Reading an antibody interface on a sulfur carrier protein

The surface this antibody Fv covers runs across helices, a stretch of strand and several loops, and out along a glycine-rich C-terminal tail. It belongs to the molybdopterin synthase sulfur carrier subunit from Tissierellia.

Target sequence: MKVEVRYFATLRSKGIKKETIELPNEMQVSELLEKLNIKDEDVAILLVNGIITTSDTIIQDKDTISLFPPVGGG

Starting Fv: VH: EVQLVESGGGLVQPGGSLRLSCAASGFDLIFYSMHWVRQAPGKGLEWVASIKVTFAKKSYADSVKGRFTISADTSKNTAYLQMNSLRAEDTAVYYCARREEGGFSYWGQGTLVTVSS VL: DIQMTQSPSSLSASVGDRVTITCRASQSISNDLAWYQQKPGKAPKLLIYSATSLHSGVPSRFSGSRSGTDFTLTISSLQPEDFATYYCQQDYSRPYTFGQGTKVEIK

Folding the sequences together gives this model.
């Protein structure tokens, strides 16, 4: 399955604003963050398809995941 | 500005219970992980528990698993630590802290919990 | 659990001295280490995050460094207000763990 991950502010790695990621199976957002080497505590707001959700949400094919860091964080 | 105020500490017998509160102001706690860190008299710091509300994630140190429960009431912007089956080893000042930028940037003043017969 | 071994347990120093405190992680923690200062009766204060980054408002005489799993806090010229206890803390994974602390005393 394929998903799009969008990074905001300090979460942009190497200047990447978004990327498409191939996943072998459905998984929780928390598992995706581990694969991306992103600590859940560095994410203030998690959106799946524009809706605020939790990290135990199951990612589905063609989902868009948006990650926002804490306001005022470094 | 950003402020954390702990309350609910006191003297309790072994096997007793207490609930600590951490009232947050100047920010919305849903955007951060909130933590409890304790310090026994004359001893070092020990991380106890954390909650990340937006991720429905709670974590505990092994020393308190099964006895302590962290929670939050987002409408009151307050985190809680329910402490059950208290032991003498739980005697400490309990701090509430907010994590950001790879560390605990804001701390409350602490609340003393004394577990004694 | 990741163990943080801090040394020394205490040291005596004079104003103006260069002070170094070390912290060793029991496994790789990347740069995910914080340093704190604590004075008696007060909450800890964050000095350094991500091994080398100075927290806002912290004097530039404080610096942090990393070599593998060994981390160092350096105070380049000790000031009277720097007599305190210092803690390292790994920020790599829960459960977060602290070193046992280093008490810096006036000589």
């Amino acid at each position: 399955m394929k998903v799009e991950v969008r990074y905001f502010a300090t979460l942009r790695s190497k200047g990447i604003k978004k990327e498409t990621i191939e996943l072998p199976n459905e998984m929780q957002v928390s598992e995706l963050l581990e694969k991306l080497n992103i600590k859940d505590e560095d994410v203030a707001i998690l959106l799946v398809n524009g809706i605020i959700t939790t990290s135990d949400t199951i990612i589905q094919d063609k989902d868009t995941i948006s990650l926002f860091p804490p306001v005022g964080g470094g | 500005e950003v402020q954390l105020v702990e309350s609910g500490g006191g003297l309790v017998q072994p096997g007793g219970s207490l609930r600590l509160s951490c009232a947050a102001s100047g920010f919305d706690l849903i955007f951060y992980s909130m933590h409890w860190v304790r310090q026994a008299p004359g001893k070092g710091l020990e991380w106890v528990a954390s909650i990340k509300v937006t991720f429905a994630k709670k974590s505990y140190a092994d020393s308190v698993k099964g006895r302590f429960t962290i929670s939050a009431d987002t409408s009151k912007n307050t985190a809680y630590l329910q402490m059950n089956s208290l032991r003498a080893e739980d005697t400490a000042v309990y701090y509430c802290a907010r994590r950001e930028e790879g560390g605990f940037s804001y701390w409350g003043q602490g609340t003393l919990v004394t577990v004694s017969s | 659990d990741i163990q943080m071994t801090q040394s020394p347990s205490s040291l005596s120093a004079s104003v103006g001295d260069r002070v170094t405190i070390t912290c060793r992680a029991s496994q790789s923690i990347s740069n995910d280490l914080a340093w704190y200062q604590q004075k008696p009766g007060k909450a800890p204060k964050l000095l350094i995050y991500s091994a080398t980054s100075l927290h806002s408002g912290v004097p530039s005489r404080f610096s942090g460094s990393r070599s593998g799993t060994d981390f160092t806090l350096t105070i380049s010229s000790l000031q009277p207000e720097d007599f305190a206890t210092y803690y390292c803390q790994q920020d790599y994974s829960r459960p977060y763990t602290f070193g046992q602390g280093t008490k810096v005393e006036i000589k």

Every structure and every effect on binding here is a model's prediction, not a measurement. Numbering is sequential along each chain, with no antibody numbering scheme. Binder residues are marked heavy or light, and unmarked residues are the target's. Each round is built on, and compared with, the baseline, meaning the best design so far. The first baseline is the starting Fv, which the model cannot place on the target with confidence.

Round 1. Swapped into the baseline, heavy T54N does not alter predicted binding. The asparagine, in CDR-H2, hydrogen-bonds to the backbone of A44 in the target's strand. An amide suits an exposed backbone, but this contact brings no evident gain, and the substitution is set aside.

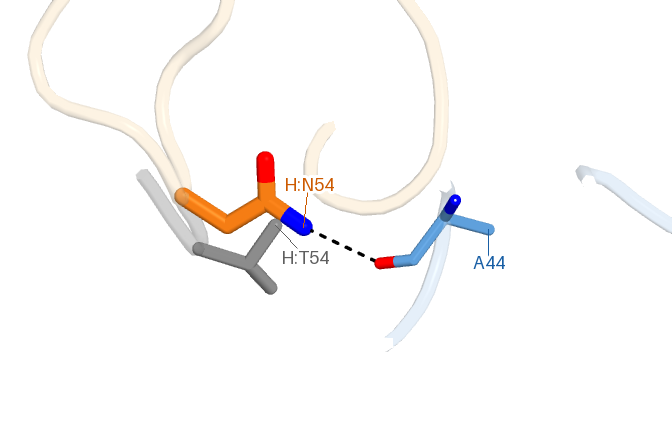
Heavy T54N beside target A44, with the old side chain gray, the new one orange and target residues blue, as in all the close-ups. Dashes in these pictures mark polar contacts in a single prediction; the description keeps to bonds found in a majority of the models.

Round 2. With heavy S33A/T54N/K57R in place, predicted binding is stronger than for the baseline. Heavy A33 in CDR-H1 rests against E41, heavy N54 again bonds to the A44 backbone, and heavy R57 in CDR-H2 forms salt bridges with D40 and E41. Arginine's broad charged group suits neighboring carboxylates. Since heavy T54N alone is neutral, the gain probably needs at least one of the other substitutions. All three are carried forward.

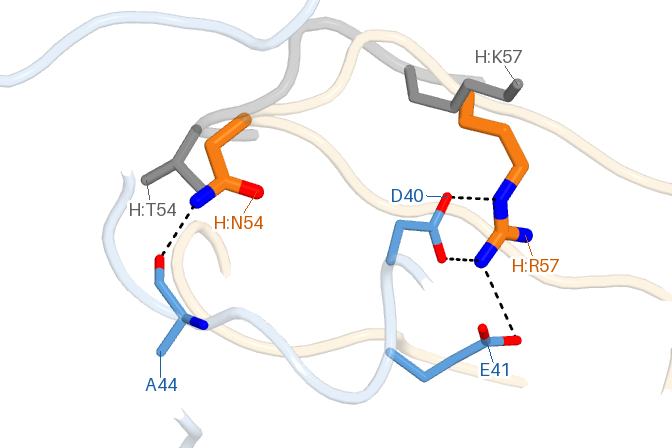
Heavy T54N and K57R with target D40, E41 and A44.

Round 3. Heavy R99Q/light Y96F likely makes the Fv a much looser binder than the baseline, and no reliable pose remains. In the baseline, heavy R99 of CDR-H3 pairs with D42, lies against E41 and bonds to its backbone, despite the like charge of K39 nearby. Light Y96 of CDR-L3 touches and hydrogen-bonds to E41. Removing both a charge and a hydroxyl plausibly leaves these acids short of partners. The pair is dropped.

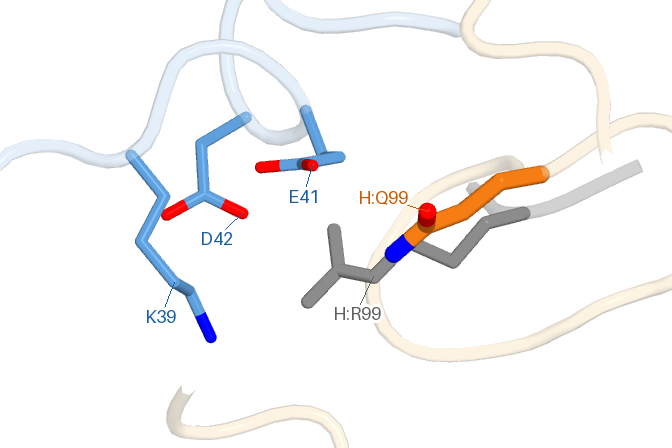
Heavy R99Q with target K39, E41 and D42.

Round 4. The predicted interaction between the target and the heavy A33R/R57K/R99H variant suffers badly. The model can no longer settle on a pose. The small residue against E41 becomes bulky, while the arginines serving D40, E41 and D42 give way to lysine and a shorter, mostly uncharged histidine. Any of these could be responsible, and none is kept.

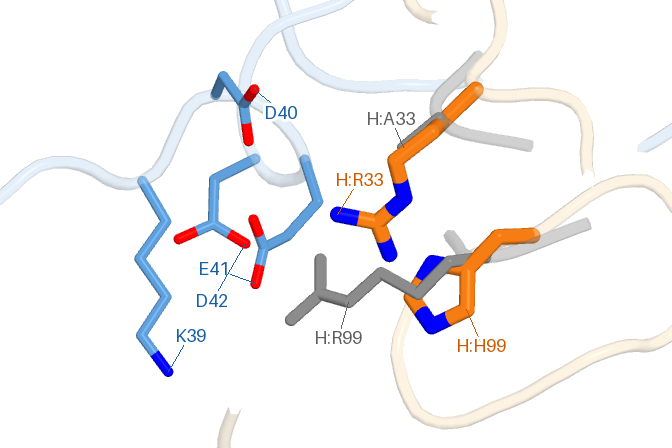
Heavy R99H and A33R with target K39, D40, E41 and D42.

Round 5. Introduced into the baseline, light Y92F leaves predicted binding essentially unchanged. Either ring only grazes K39 from CDR-L3, so the hydroxyl appears dispensable. Elsewhere, heavy Y106 picks up a hydrogen bond to the G73 backbone, without evident benefit. The baseline stands.

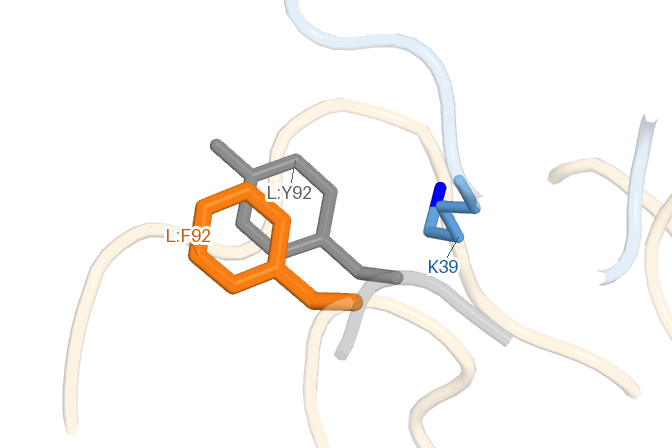
Light Y92F beside target K39.

Round 6. With heavy A56F/Y106H in place, predicted binding is far stronger than for the baseline. Neither original residue holds a steady contact. Now heavy F56 in CDR-H2 lies against the target loop at T54 and D56, while heavy H106 in CDR-H3 just brushes G73. A ring covering surface that alanine cannot reach is the likelier explanation, though neither substitution is tested alone. Both join the baseline.

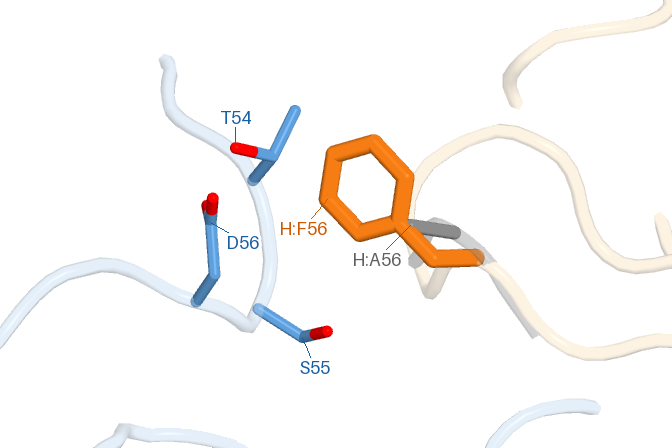
Heavy A56F with target T54, S55 and D56.

Round 7. Heavy Y32I/F56I/R99K is expected to make a much looser binder than the baseline, with no dependable pose. Heavy Y32 in CDR-H1 normally leans on P70 and bonds to the V71 backbone, which isoleucine's side chain cannot do. The ring over T54 and D56 also goes, and lysine keeps the charge of heavy R99 without its spread of hydrogen-bond donors. The causes cannot be separated, and all three are discarded.

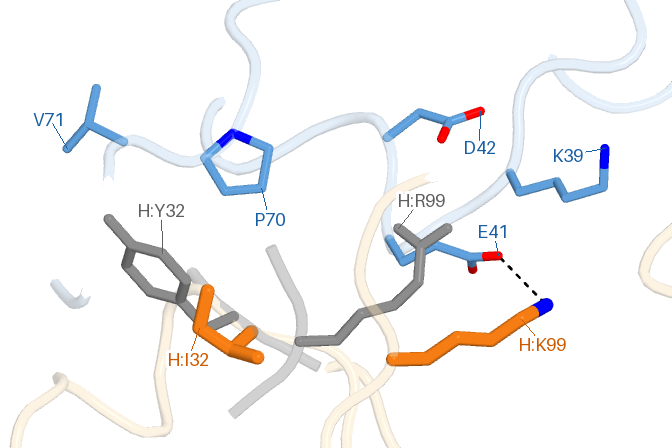
Heavy R99K and Y32I with target K39, E41, D42, P70 and V71.

Round 8. The modelled interaction with the target suffers in the heavy F31Y/F56P variant. Heavy F31 in CDR-H1 covers A44, I45 and I52, whereas the tyrosine here misses I52. Proline loses the contact with T54 and D56, and the backbone bond to S55 shifts from heavy N54 to heavy F55. New polar contacts from heavy H35 and heavy R99 to E41 apparently do not compensate, so the baseline is retained.

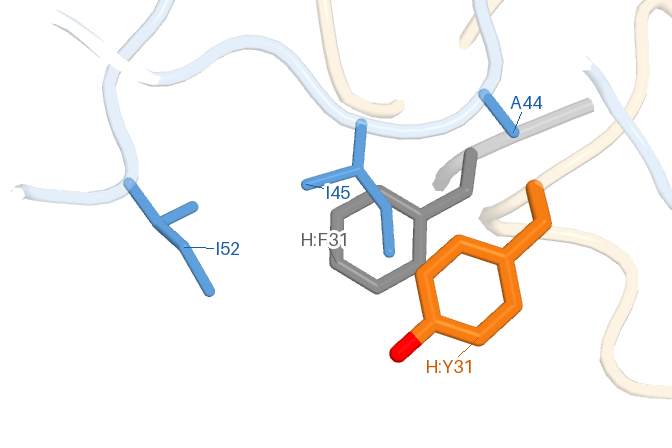
Heavy F31Y with target A44, I45 and I52.

Round 9. Swapped into the baseline, heavy R99V severely impairs predicted binding. The pose becomes uncertain, and this time a single substitution is responsible. Valine can neither pair with D42 nor donate a side-chain hydrogen bond to the E41 backbone. Losing the arginine may therefore also explain much of rounds 3, 4 and 7. Heavy R99 stays.

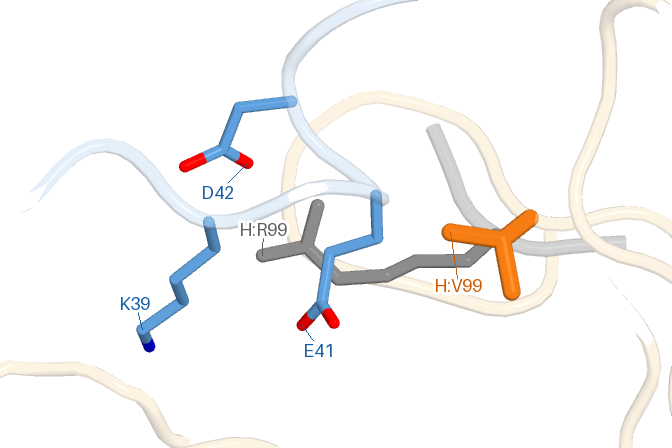
Heavy R99V with target K39, E41 and D42.

Round 10. With heavy N54T/F56W/light R94S in place, predicted binding is far weaker than for the baseline. No convincing pose is found. The variant gives up the asparagine that bonds to A44 and S55, enlarges the ring against T54 and D56, and removes a CDR-L3 arginine paired with D40 and E41. Lost charge pairing and crowding are both plausible, and the set is rejected.

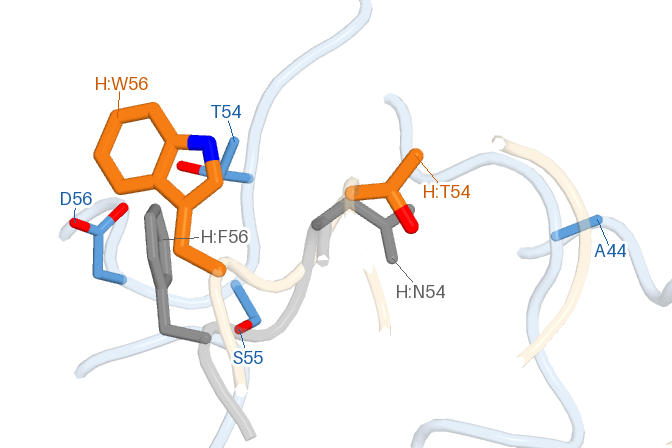
Heavy N54T and F56W with target A44, T54, S55 and D56.

Round 11. Heavy A33R likely makes the Fv a far looser binder than the baseline. It too leaves the model without a firm pose. A positive charge near E41 sounds attractive, but alanine already sits against that residue, and there is probably no room for arginine. This substitution could by itself account for round 4. Heavy A33 remains.

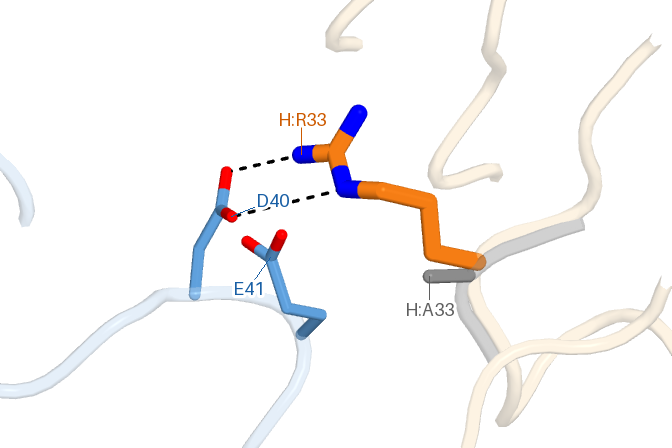
Heavy A33R with target D40 and E41.

Round 12. The predicted interaction between the target and the heavy F31L variant suffers greatly. Leucine keeps A44 but loses I45 and I52, suggesting that this nonpolar patch needs the reach of a ring. Around E41, heavy H35, heavy K52 and heavy R99 gain contacts, although heavy R99 loses its bond to the backbone. The phenylalanine is kept.

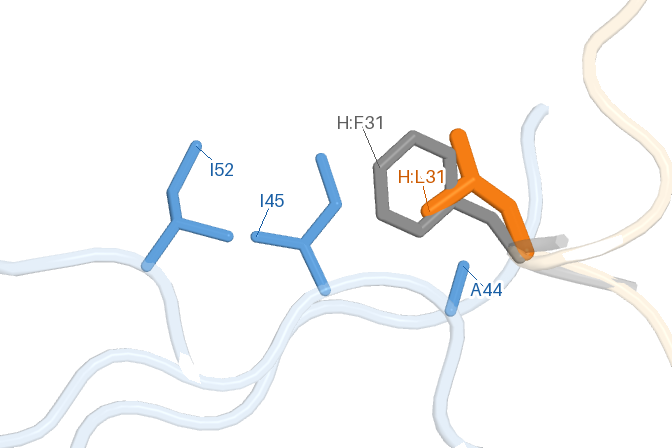
Heavy F31L with target A44, I45 and I52.

Round 13. Swapped into the baseline, light Y96K boosts predicted binding. The tyrosine's hydrogen bond and packing against E41 are replaced by a salt bridge, which plausibly serves the carboxylate better. The surroundings also adjust: heavy H35 bonds to E41, heavy R57 trades E41 for E34, and light D32 pairs with K39. The lysine is carried forward.

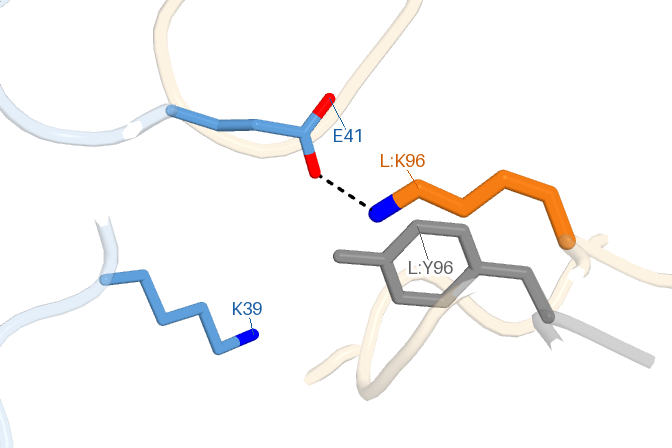
Light Y96K with target K39 and E41.

Round 14. With heavy F31Y/H35N in place, predicted binding is about the same as for the baseline. Tyrosine now covers A44, I45 and I52 just as phenylalanine does, hinting that proline is the larger problem in round 8. Heavy N35 in CDR-H1 loses the histidine's bond to E41. Contacts around K39 and D40 reshuffle, including a new salt bridge from light D91 to K39. The baseline does not change.

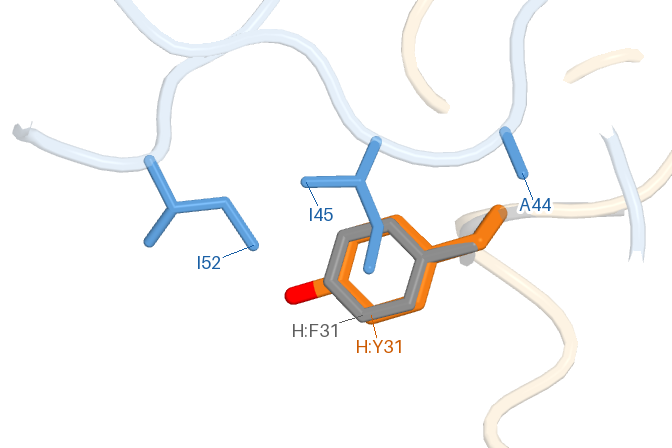
Heavy F31Y with target A44, I45 and I52.

Round 15. Heavy E100D/E101Y likely makes the Fv a tighter binder than the baseline. In CDR-H3, heavy E100 lies against V71 and G72, whereas the shorter aspartate only skims P70 and V71. Heavy Y101 gives up the glutamate's hydrogen bond to T10 but rests on T10 and D42 and bonds backbone to backbone with V71. Light S56 gains a backbone bond to G73. Replacing an acid with a ring near D42 may help, though the substitutions are not separated. Both are adopted.

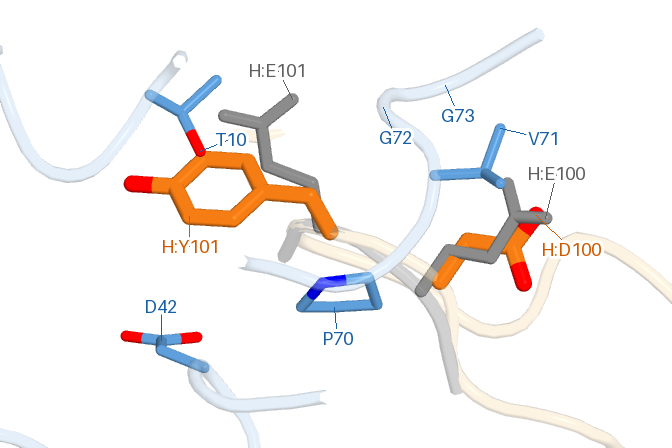
Heavy E101Y and E100D with target T10, D42, P70, V71, G72 and G73.

Round 16. The computed interaction with the target suffers heavily in the heavy F31L/R99T variant. Leucine again misses I52, and threonine makes only glancing contact with E41 and P70, leaving the D42 salt bridge broken. Light R94 gains a salt bridge to E41, but the bonds from heavy H35 to E41 and light S56 to G73 disappear. The result agrees with rounds 9 and 12, and neither substitution is kept.

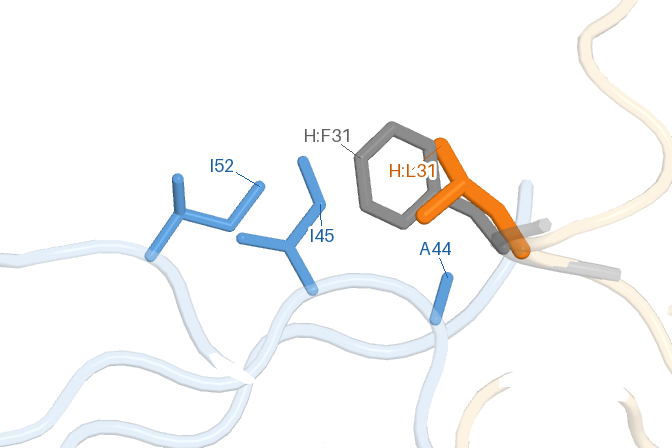
Heavy F31L with target A44, I45 and I52.

Round 17. Swapped into the baseline, heavy K52P/D100N sharply impairs predicted binding. Heavy K52 in CDR-H2 lies along D40 and bonds to the V43 backbone. Proline hardly reaches D40, has no donor and may distort the loop, and heavy F31 also slips off I52. Heavy N100 gains packing and hydrogen bonds at G74, while light S56 loses its bond to G73. The proline is the likelier cause, but it is not isolated. Both are dropped.

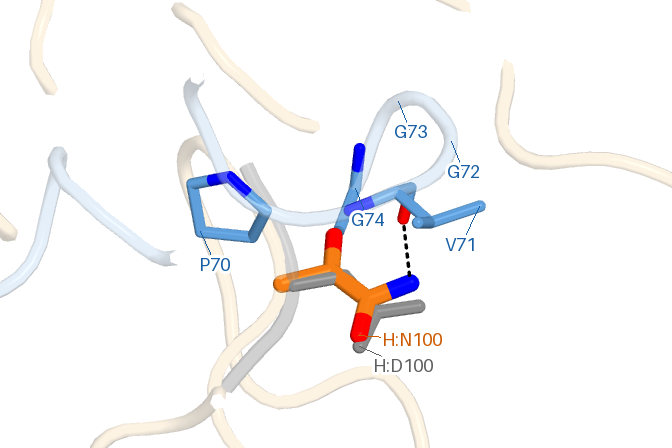
Heavy D100N with target P70, V71, G72, G73 and G74.

The best design overall is the one from round 15, carrying heavy S33A/T54N/A56F/K57R/E100D/E101Y/Y106H and light Y96K. It has a confidently modelled interface and is predicted to bind far better than the starting Fv.

Final Fv: VH: EVQLVESGGGLVQPGGSLRLSCAASGFDLIFYAMHWVRQAPGKGLEWVASIKVNFFRKSYADSVKGRFTISADTSKNTAYLQMNSLRAEDTAVYYCARRDYGGFSHWGQGTLVTVSS VL: DIQMTQSPSSLSASVGDRVTITCRASQSISNDLAWYQQKPGKAPKLLIYSATSLHSGVPSRFSGSRSGTDFTLTISSLQPEDFATYYCQQDYSRPKTFGQGTKVEIK

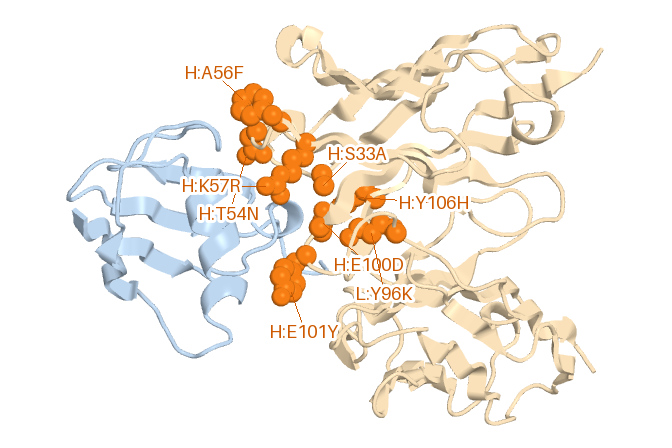
The whole final complex, with the target pale blue, the binder pale orange and the side chains that differ from the start as orange spheres.

What does this target want from a binder? The predictions favor long, positive side chains around its acidic stretch: heavy R99 for D42, light K96 for E41, light R94 for D40, and heavy R57 for D40 and E34. Single substitutions support the first two directly. Heavy K52 and heavy N54 supply donors to the backbone of V43 and A44, while light D32 answers the positive K39.

The predictions also favor aromatic rings around this charged core. Heavy position 31 needs to span A44, I45 and I52, which phenylalanine does and tyrosine can. Heavy F55 covers L33, D40, V43 and S55, heavy F56 covers T54 and D56, heavy Y32 meets P70, and heavy Y101 lies on T10 and D42. The support for these last four rests on contacts or grouped substitutions.

The changes to avoid, by the same predictions, are replacing heavy R99, shrinking heavy F31 to leucine, and putting a bulky residue such as arginine at heavy position 33, where alanine fits against E41. Prolines in CDR-H2 are suspect too. Extra hydrogen bonds to the glycine tail are no reason on their own to keep a design, especially if it loosens its modelled hold on the acidic stretch or the nonpolar patch.